Client: A phenylalanine stands out at this site on a Bacteroidota histidine kinase, met by two helices of a 77-residue minibinder.

The target, possibly a single domain: MNEKPNLDYIQKISGGDQAFEEKLLAVIRKEIVVEIDEYQENMKELLLDKASENIHKLKHKISILGLEKGYKIAVEFEEELKRGDFCHKEQFDEILKNILTFINES

The starting binder: MIDIDKYYILMRVMKEFFKDDDLDPKKTIELFARFIYRVVEIDNEDDPEEEKEKGRKRADKFIEKFEKLIEKKEKRQ

Modelled complex:
Amino acid sequence: MNEKPNLDYIQKISGGDQAFEEKLLAVIRKEIVVEIDEYQENMKELLLDKASENIHKLKHKISILGLEKGYKIAVEFEEELKRGDFCHKEQFDEILKNILTFINES
Amino acid sequence: MIDIDKYYILMRVMKEFFKDDDLDPKKTIELFARFIYRVVEIDNEDDPEEEKEKGRKRADKFIEKFEKLIEKKEKRQ
Repeated sequence: MNEKPNLDYIQKISGGDQAFEEKLLAVIRKEIVVEIDEYQENMKELLLDKASENIHKLKHKISILGLEKGYKIAVEFEEELKRGDFCHKEQFDEILKNILTFINES
Repeated sequence: MIDIDKYYILMRVMKEFFKDDDLDPKKTIELFARFIYRVVEIDNEDDPEEEKEKGRKRADKFIEKFEKLIEKKEKRQ
């Protein structure tokens, strides 16, 4: 996957308002850590409907962090879990790992 | 089915502006409107004008929802 988390989308919607960018990133950073943790716990317990709900919220933060392909993978994985399929699990987990690296470095 | 979770994320950001930066309610609502319309424009950039108009109308409803939320918080203060 060549795509990496970035601030391009946030910069576009902010129109150069740095205070908005900082607050949006702060909200995303605080919430996404909790949401990823909940997703991982639900997957460990095989509570797939709840994991799908976690992905539903995570996909929009993935999109805001500039991951267009990652968003599409999240949408597919969300639907897969509703029927017990795990086709995109490894790709999705890698997206989350890249996001955690990104928010810890910035 | 339309997914509005991105608009709720923006709403939470604007609540932080209103609470933390002592931004006046009218300015806070104006900033929310500005940012949510940009989301609509960017996310629907390649869509037909008819679909762009639907997105703007949805954003209008969320701006109104945010206005009511801000008004309630003012009254509780």

Consultant: That is the target's Phe20, in a mostly helical site with Ile13, Leu24 and Ile64 and polar groups such as Tyr9, Lys23 and His60. All structures and outcomes here are model predictions, so experiments might show something different.

Client: With that binder as the baseline, what does p.Asp3Val do?

Consultant: It is predicted to be tolerated. This loop aspartate forms a salt bridge with target Lys59 and a hydrogen bond to His60. Valine makes neither, which suggests they are dispensable. The baseline stays.

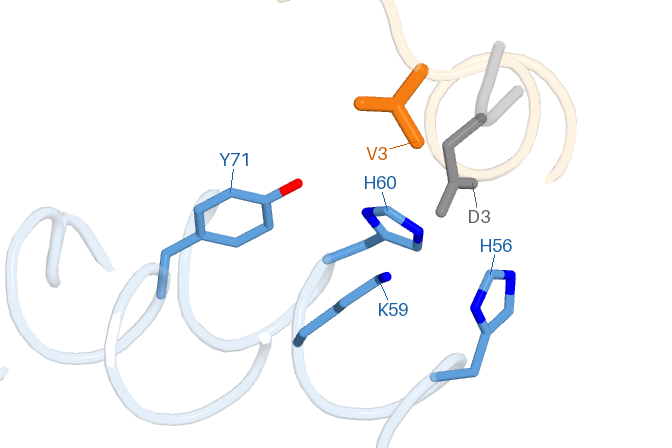
Binder edit p.Asp3Val near target His56, Lys59, His60 and Tyr71, with the old side chain gray, the new one orange and target residues blue. Throughout, dashed lines are the polar contacts of just the one model drawn; some don't hold up in repeat predictions, and the text doesn't count them.

Client: And p.Lys6Leu, in the first helix?

Consultant: The modelled interface deteriorates sharply. Leucine still touches target Tyr9 and Ile64, but cannot make lysine's hydrogen bonds to Tyr9 and Ser63. This spot probably needs a polar tip on its hydrocarbon stem. Lysine stays.

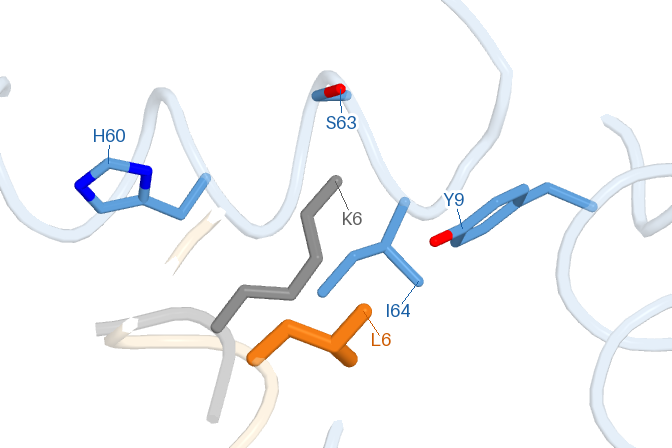
Edit p.Lys6Leu beside target Tyr9, His60, Ser63 and Ile64.

Client: What about p.Asp43Glu, in the second helix?

Consultant: That is predicted to be damaging, so aspartate remains. Glutamate keeps the hydrogen bond to target Tyr9 but no longer rests against it, and binder Lys6 and Ile42 lose interactions with that tyrosine. The longer side chain may unsettle the cluster.

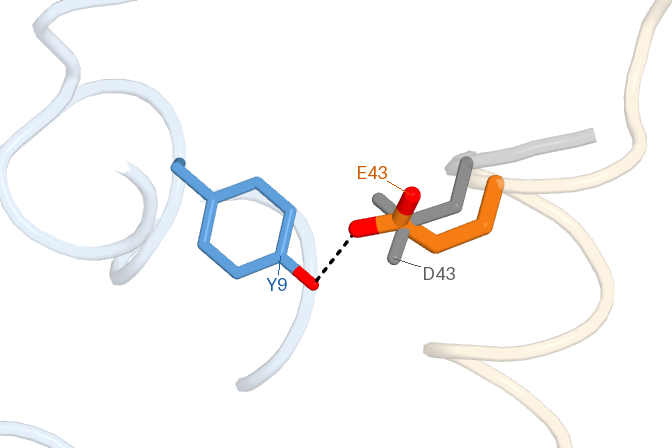
Edit p.Asp43Glu beside target Tyr9.

Client: Suppose a candidate combines p.Asp3Gln, p.Phe35Asp, p.Val39Ile and p.Asp43Leu.

Consultant: It is predicted to be severely damaging, and is dropped. No reliable bound arrangement emerges, so new contacts cannot be read. A charge replaces the ring that meets target Phe20, and leucine cannot hydrogen-bond to target Tyr9. Either could hurt, but no edit is isolated.

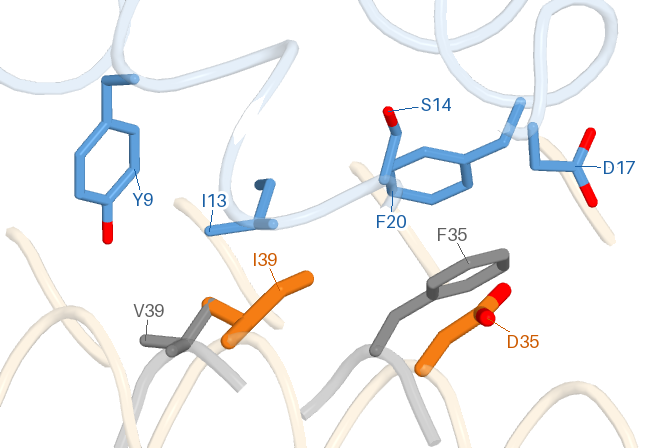
Edits p.Phe35Asp and p.Val39Ile, overlaid on the earlier design's pose, with target Tyr9, Ile13, Ser14, Asp17 and Phe20.

Client: How does p.Arg38Glu fare?

Consultant: The modelled interface holds steady. Glutamate stays against target Ile13 but loses arginine's hydrogen bonds to the backbone of Ile13 and Ser14. Binder Arg34 gains a salt bridge with target Asp17, perhaps compensating. The baseline is unchanged.

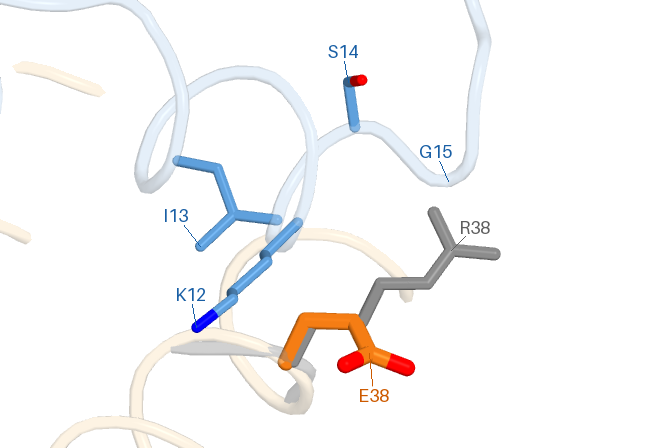
Edit p.Arg38Glu with target Lys12, Ile13, Ser14 and Gly15.

Client: And p.Phe35Leu?

Consultant: Here the modelled interface deteriorates, and phenylalanine stays. In the second helix, the ring contacts target Ser14, Asp17 and Phe20, whereas leucine meets Ile13 and Phe20. Binder Lys6 and Arg38 lose hydrogen bonds to target Ser63 and Ser14 respectively, and binder Leu10 leaves Phe20, hinting at a wider shift.

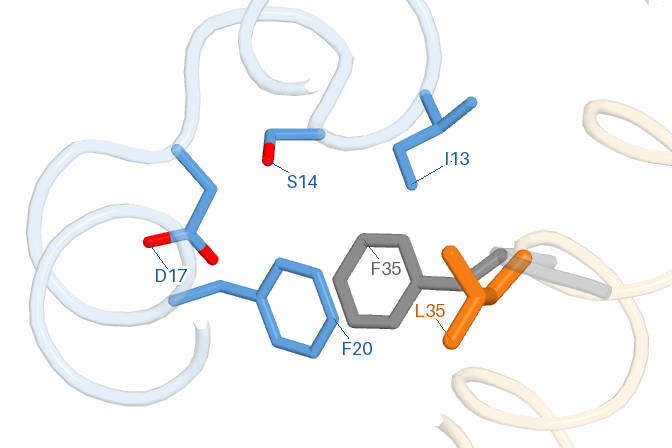
Edit p.Phe35Leu among target Ile13, Ser14, Asp17 and Phe20.

Client: What if p.Phe35Leu comes with p.Asp3Val, p.Asp22Pro and p.Pro48Ser?

Consultant: The combination is predicted to be damaging and is set aside. Leu35 brings the same losses, Val3 gives up the aspartate's contacts, and binder loop positions 22 and 48 stay off the target. New contacts with target Leu24 and Val27 evidently do not compensate.

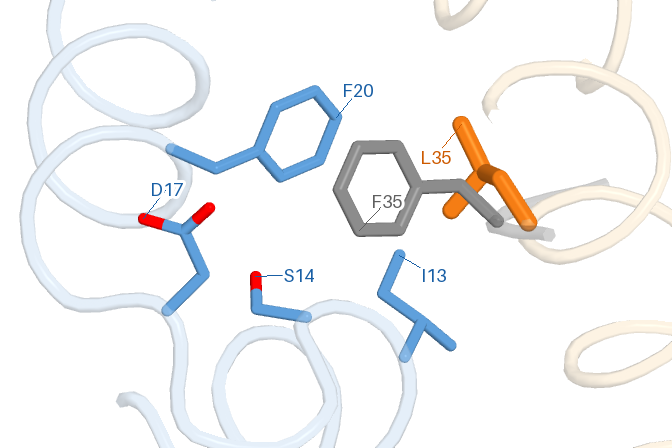
Edit p.Phe35Leu in the combined candidate, with target Ile13, Ser14, Asp17 and Phe20.

Client: How about p.Phe35Val?

Consultant: This edit is predicted to be advantageous, and the candidate becomes the baseline. Valine meets target Ile13 and Phe20, while binder Leu31 gains contact with target Asp17. Leucine at position 35 has the same partners, so those alone do not explain it. Compact valine may fit without disturbing binder Lys6, which keeps its bond to target Ser63.

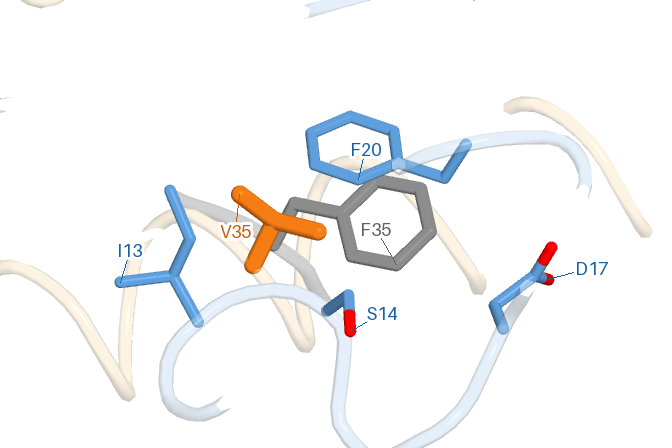
Edit p.Phe35Val among target Ile13, Ser14, Asp17 and Phe20.

Client: From there, what does p.Leu23Arg do?

Consultant: It is predicted to be tolerated, and is not adopted. The loop leucine makes no lasting contact, and arginine only grazes target Ala19, which offers its charge no partner.

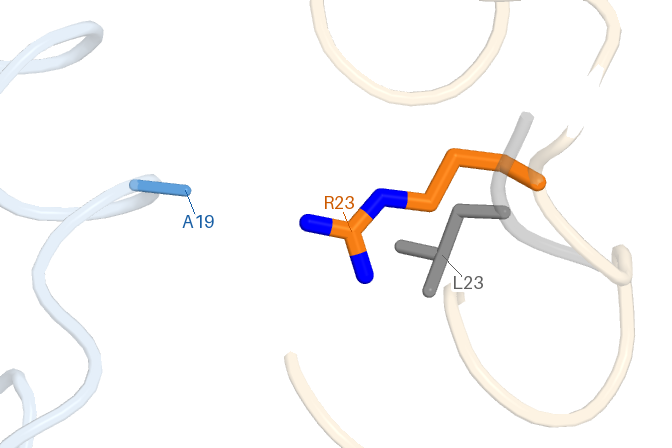
Edit p.Leu23Arg near target Ala19.

Client: And p.Ile9Val, in the first helix?

Consultant: The modelled interface deteriorates, so isoleucine is kept. Both side chains touch target Ile64, and the contact lists give no clear cause. Valine is a carbon smaller and may fill this hydrophobic spot less well.

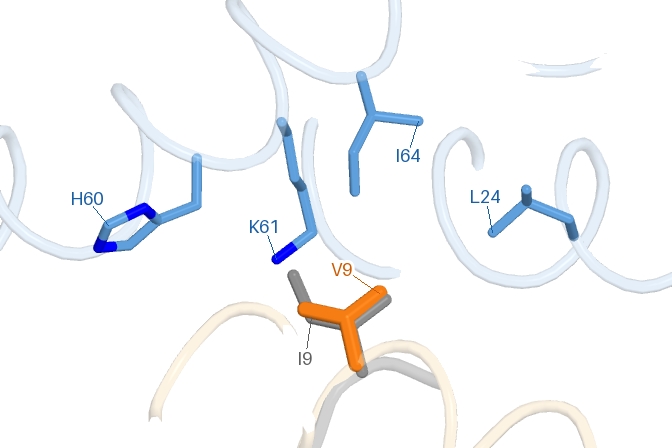
Edit p.Ile9Val with target Leu24, His60, Lys61 and Ile64.

Client: What happens with p.Ile2Arg?

Consultant: The predicted effect is neutral, leaving the baseline in place. In this terminal loop, isoleucine does not engage the target, while arginine brushes its His60 and Tyr71. Binder Asp3 lets go of His60 at no evident cost.

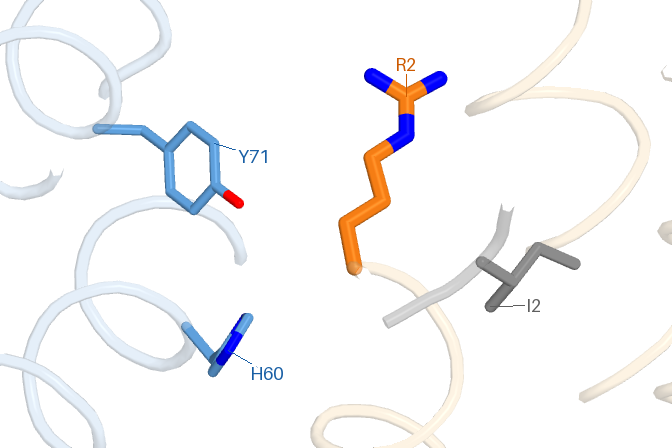
Edit p.Ile2Arg near target His60 and Tyr71, with the old binder overlaid on the new pose.

Client: What about p.Leu31Phe, in the second helix?

Consultant: It is predicted to be tolerated, though leucine stays. Both residues lie against target Asp17 and Phe20, so there seems to be room for a ring but no reward for it.

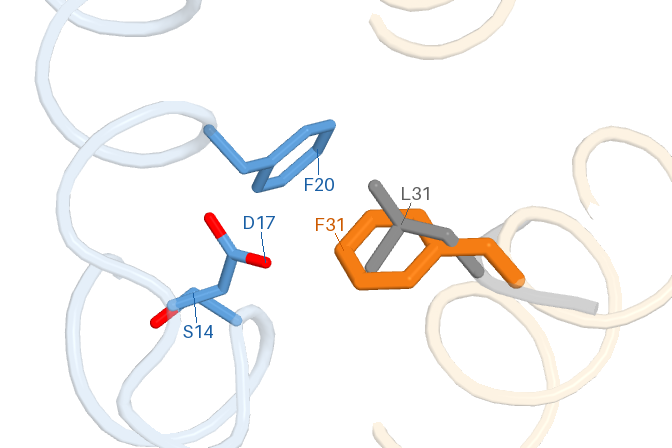
Edit p.Leu31Phe with target Ser14, Asp17 and Phe20.

Client: And p.Leu10Met, in the first?

Consultant: The modelled interface is essentially unchanged, and the baseline stands. Leucine only skims target Ile13, Phe20 and Leu24, whereas flexible methionine settles against Ile13, Leu24 and Ile64. Binder Val35 loses Ile13, which may cancel the gain.

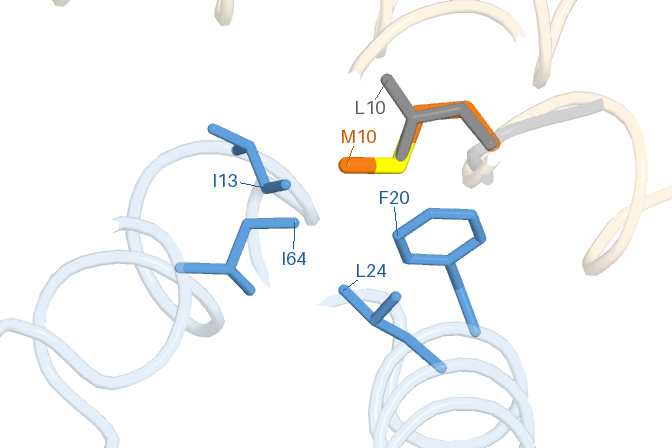
Edit p.Leu10Met among target Ile13, Phe20, Leu24 and Ile64.

Client: How does p.Val35Trp come out?

Consultant: It is predicted to be heavily damaging, so valine remains. Tryptophan keeps target Phe20 but loses Ile13. Binder Lys6 also parts from target Ile64, and binder Leu31 from target Asp17. The bulky indole probably forces the surfaces out of register.

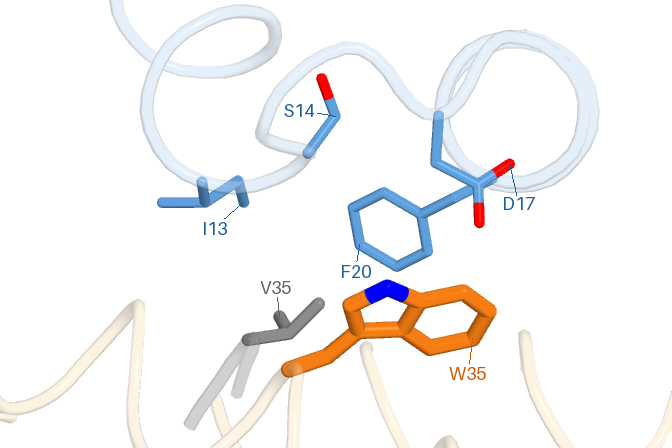
Edit p.Val35Trp among target Ile13, Ser14, Asp17 and Phe20.

Client: What of p.Leu10Ile, p.Val13Gly, p.Phe17Leu and p.Lys61Glu together?

Consultant: The modelled interface improves, and all four enter the baseline. Binder Ile10 rests on target Ile13, and binder Gly13 only skims valine's former partners, target Phe20, Lys23, Leu24 and Val27. Binder Leu17 keeps the ring's contacts with target Ala19, Phe20 and Lys23, while binder position 61, in the third helix, stays clear. Less bulk may let the first helix sit closer, as binder Ile9 now reaches target His60, but no single edit can be credited.

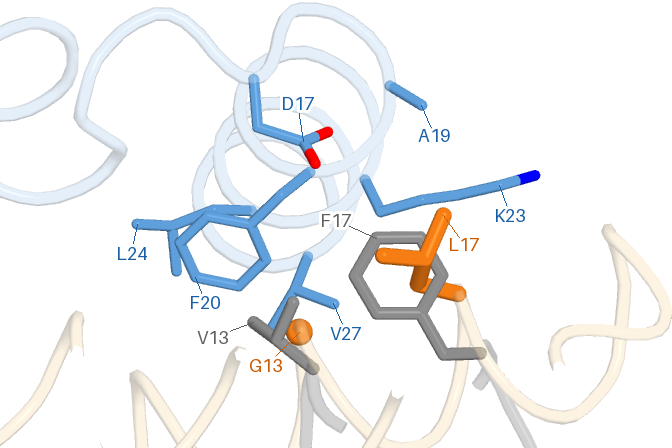
Edits p.Phe17Leu and p.Val13Gly with target Asp17, Ala19, Phe20, Lys23, Leu24 and Val27.

Client: And p.Asp20Glu on that baseline?

Consultant: The edit is predicted to be tolerated, but is not carried forward. Either acid in the first helix forms a salt bridge with target Lys23, whose flexible side chain probably accommodates both lengths.

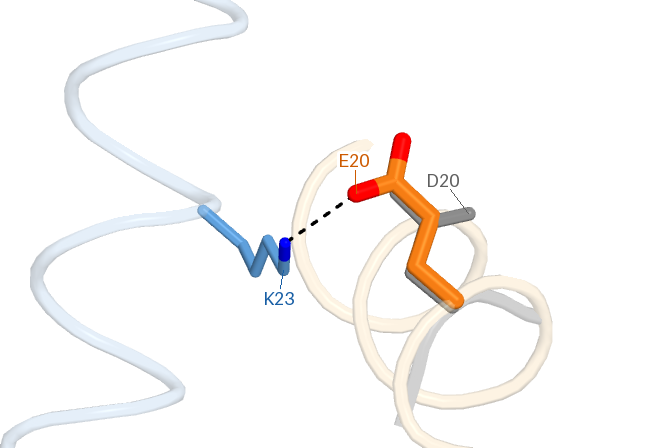
Edit p.Asp20Glu beside target Lys23.

Client: What about a candidate with p.Asp3Asn, p.Ile10Tyr, p.Glu16Lys and p.Val39Ser?

Consultant: Overall the modelled interface holds level, and the baseline stays. Binder Asn3 keeps the hydrogen bond to target His60. Binder Tyr10 and Ser39 both hydrogen-bond to target Tyr9, with the new ring also reaching Leu24 and Ile64, and binder Lys16 adds target Val27. However, position 39 leaves target Ile13 and binder Lys6 loses its bond to target Ser63, so gains and losses may balance.

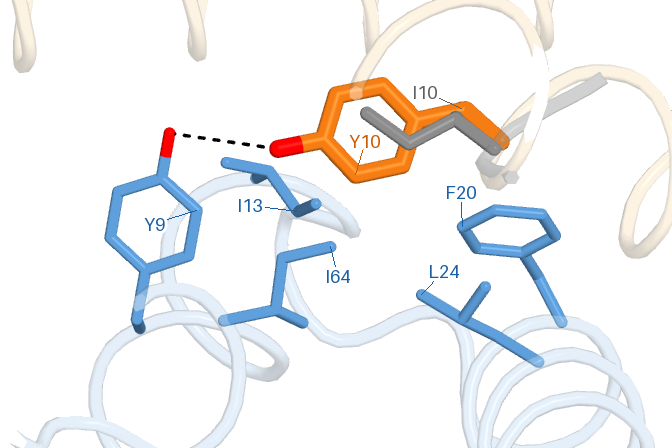
Edit p.Ile10Tyr among target Tyr9, Ile13, Phe20, Leu24 and Ile64.

Client: And p.Ile2Arg in this background?

Consultant: Again it is predicted to be tolerated, and is not kept. Arginine grazes target His60 where isoleucine makes no lasting contact, and binder Asp3 loses its hydrogen bond to that histidine.

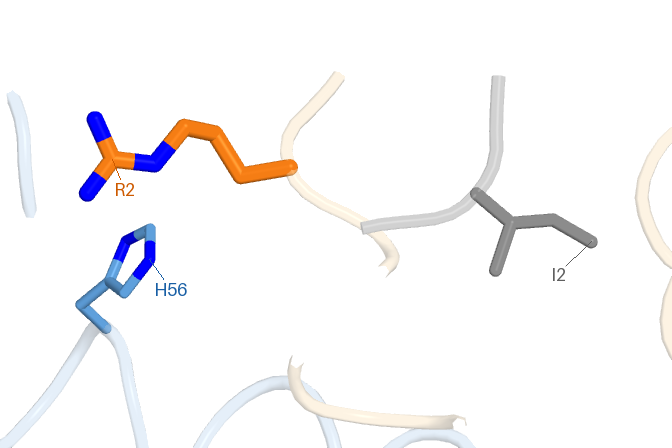
Edit p.Ile2Arg near target His56, with the old binder overlaid on the new pose.

Client: Which design comes out best, then?

Consultant: The one carrying p.Leu10Ile, p.Val13Gly, p.Phe17Leu, p.Phe35Val and p.Lys61Glu. Its interface is confidently modelled and is predicted to be far better than the starting one.

Its sequence: MIDIDKYYIIMRGMKELFKDDDLDPKKTIELFARVIYRVVEIDNEDDPEEEKEKGRKRADEFIEKFEKLIEKKEKRQ

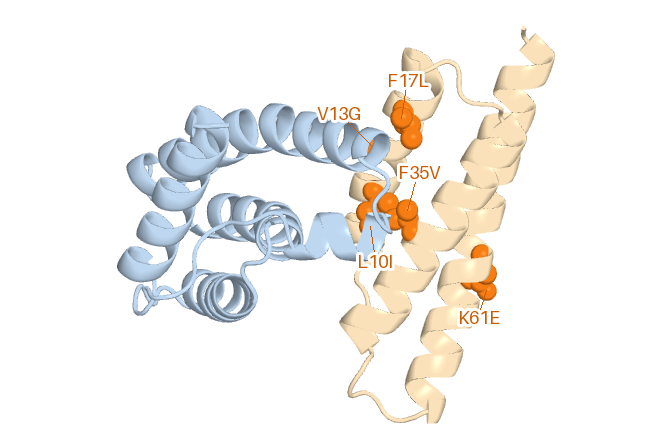
The whole final complex, with the target pale blue, the binder pale orange and side chains that differ from the start as orange spheres.

Client: What does this target want from a binder?

Consultant: The predictions favor modestly sized hydrophobic residues over its Ile13 and Phe20: valine at binder position 35 and, as a set, Ile10, Gly13 and Leu17. Against target Ile64, they prefer isoleucine to valine at binder position 9.

They also favor a polar cluster around target Tyr9, with binder Lys6, which also bonds to target Ser63, and the short acid Asp43. Either acid at binder position 20 pairs with target Lys23, and binder positions 2, 3, 23, 31 and 38 accept the single edits tried. What they argue against is leucine at binder position 6, a longer acid at 43, and leucine or especially tryptophan at 35.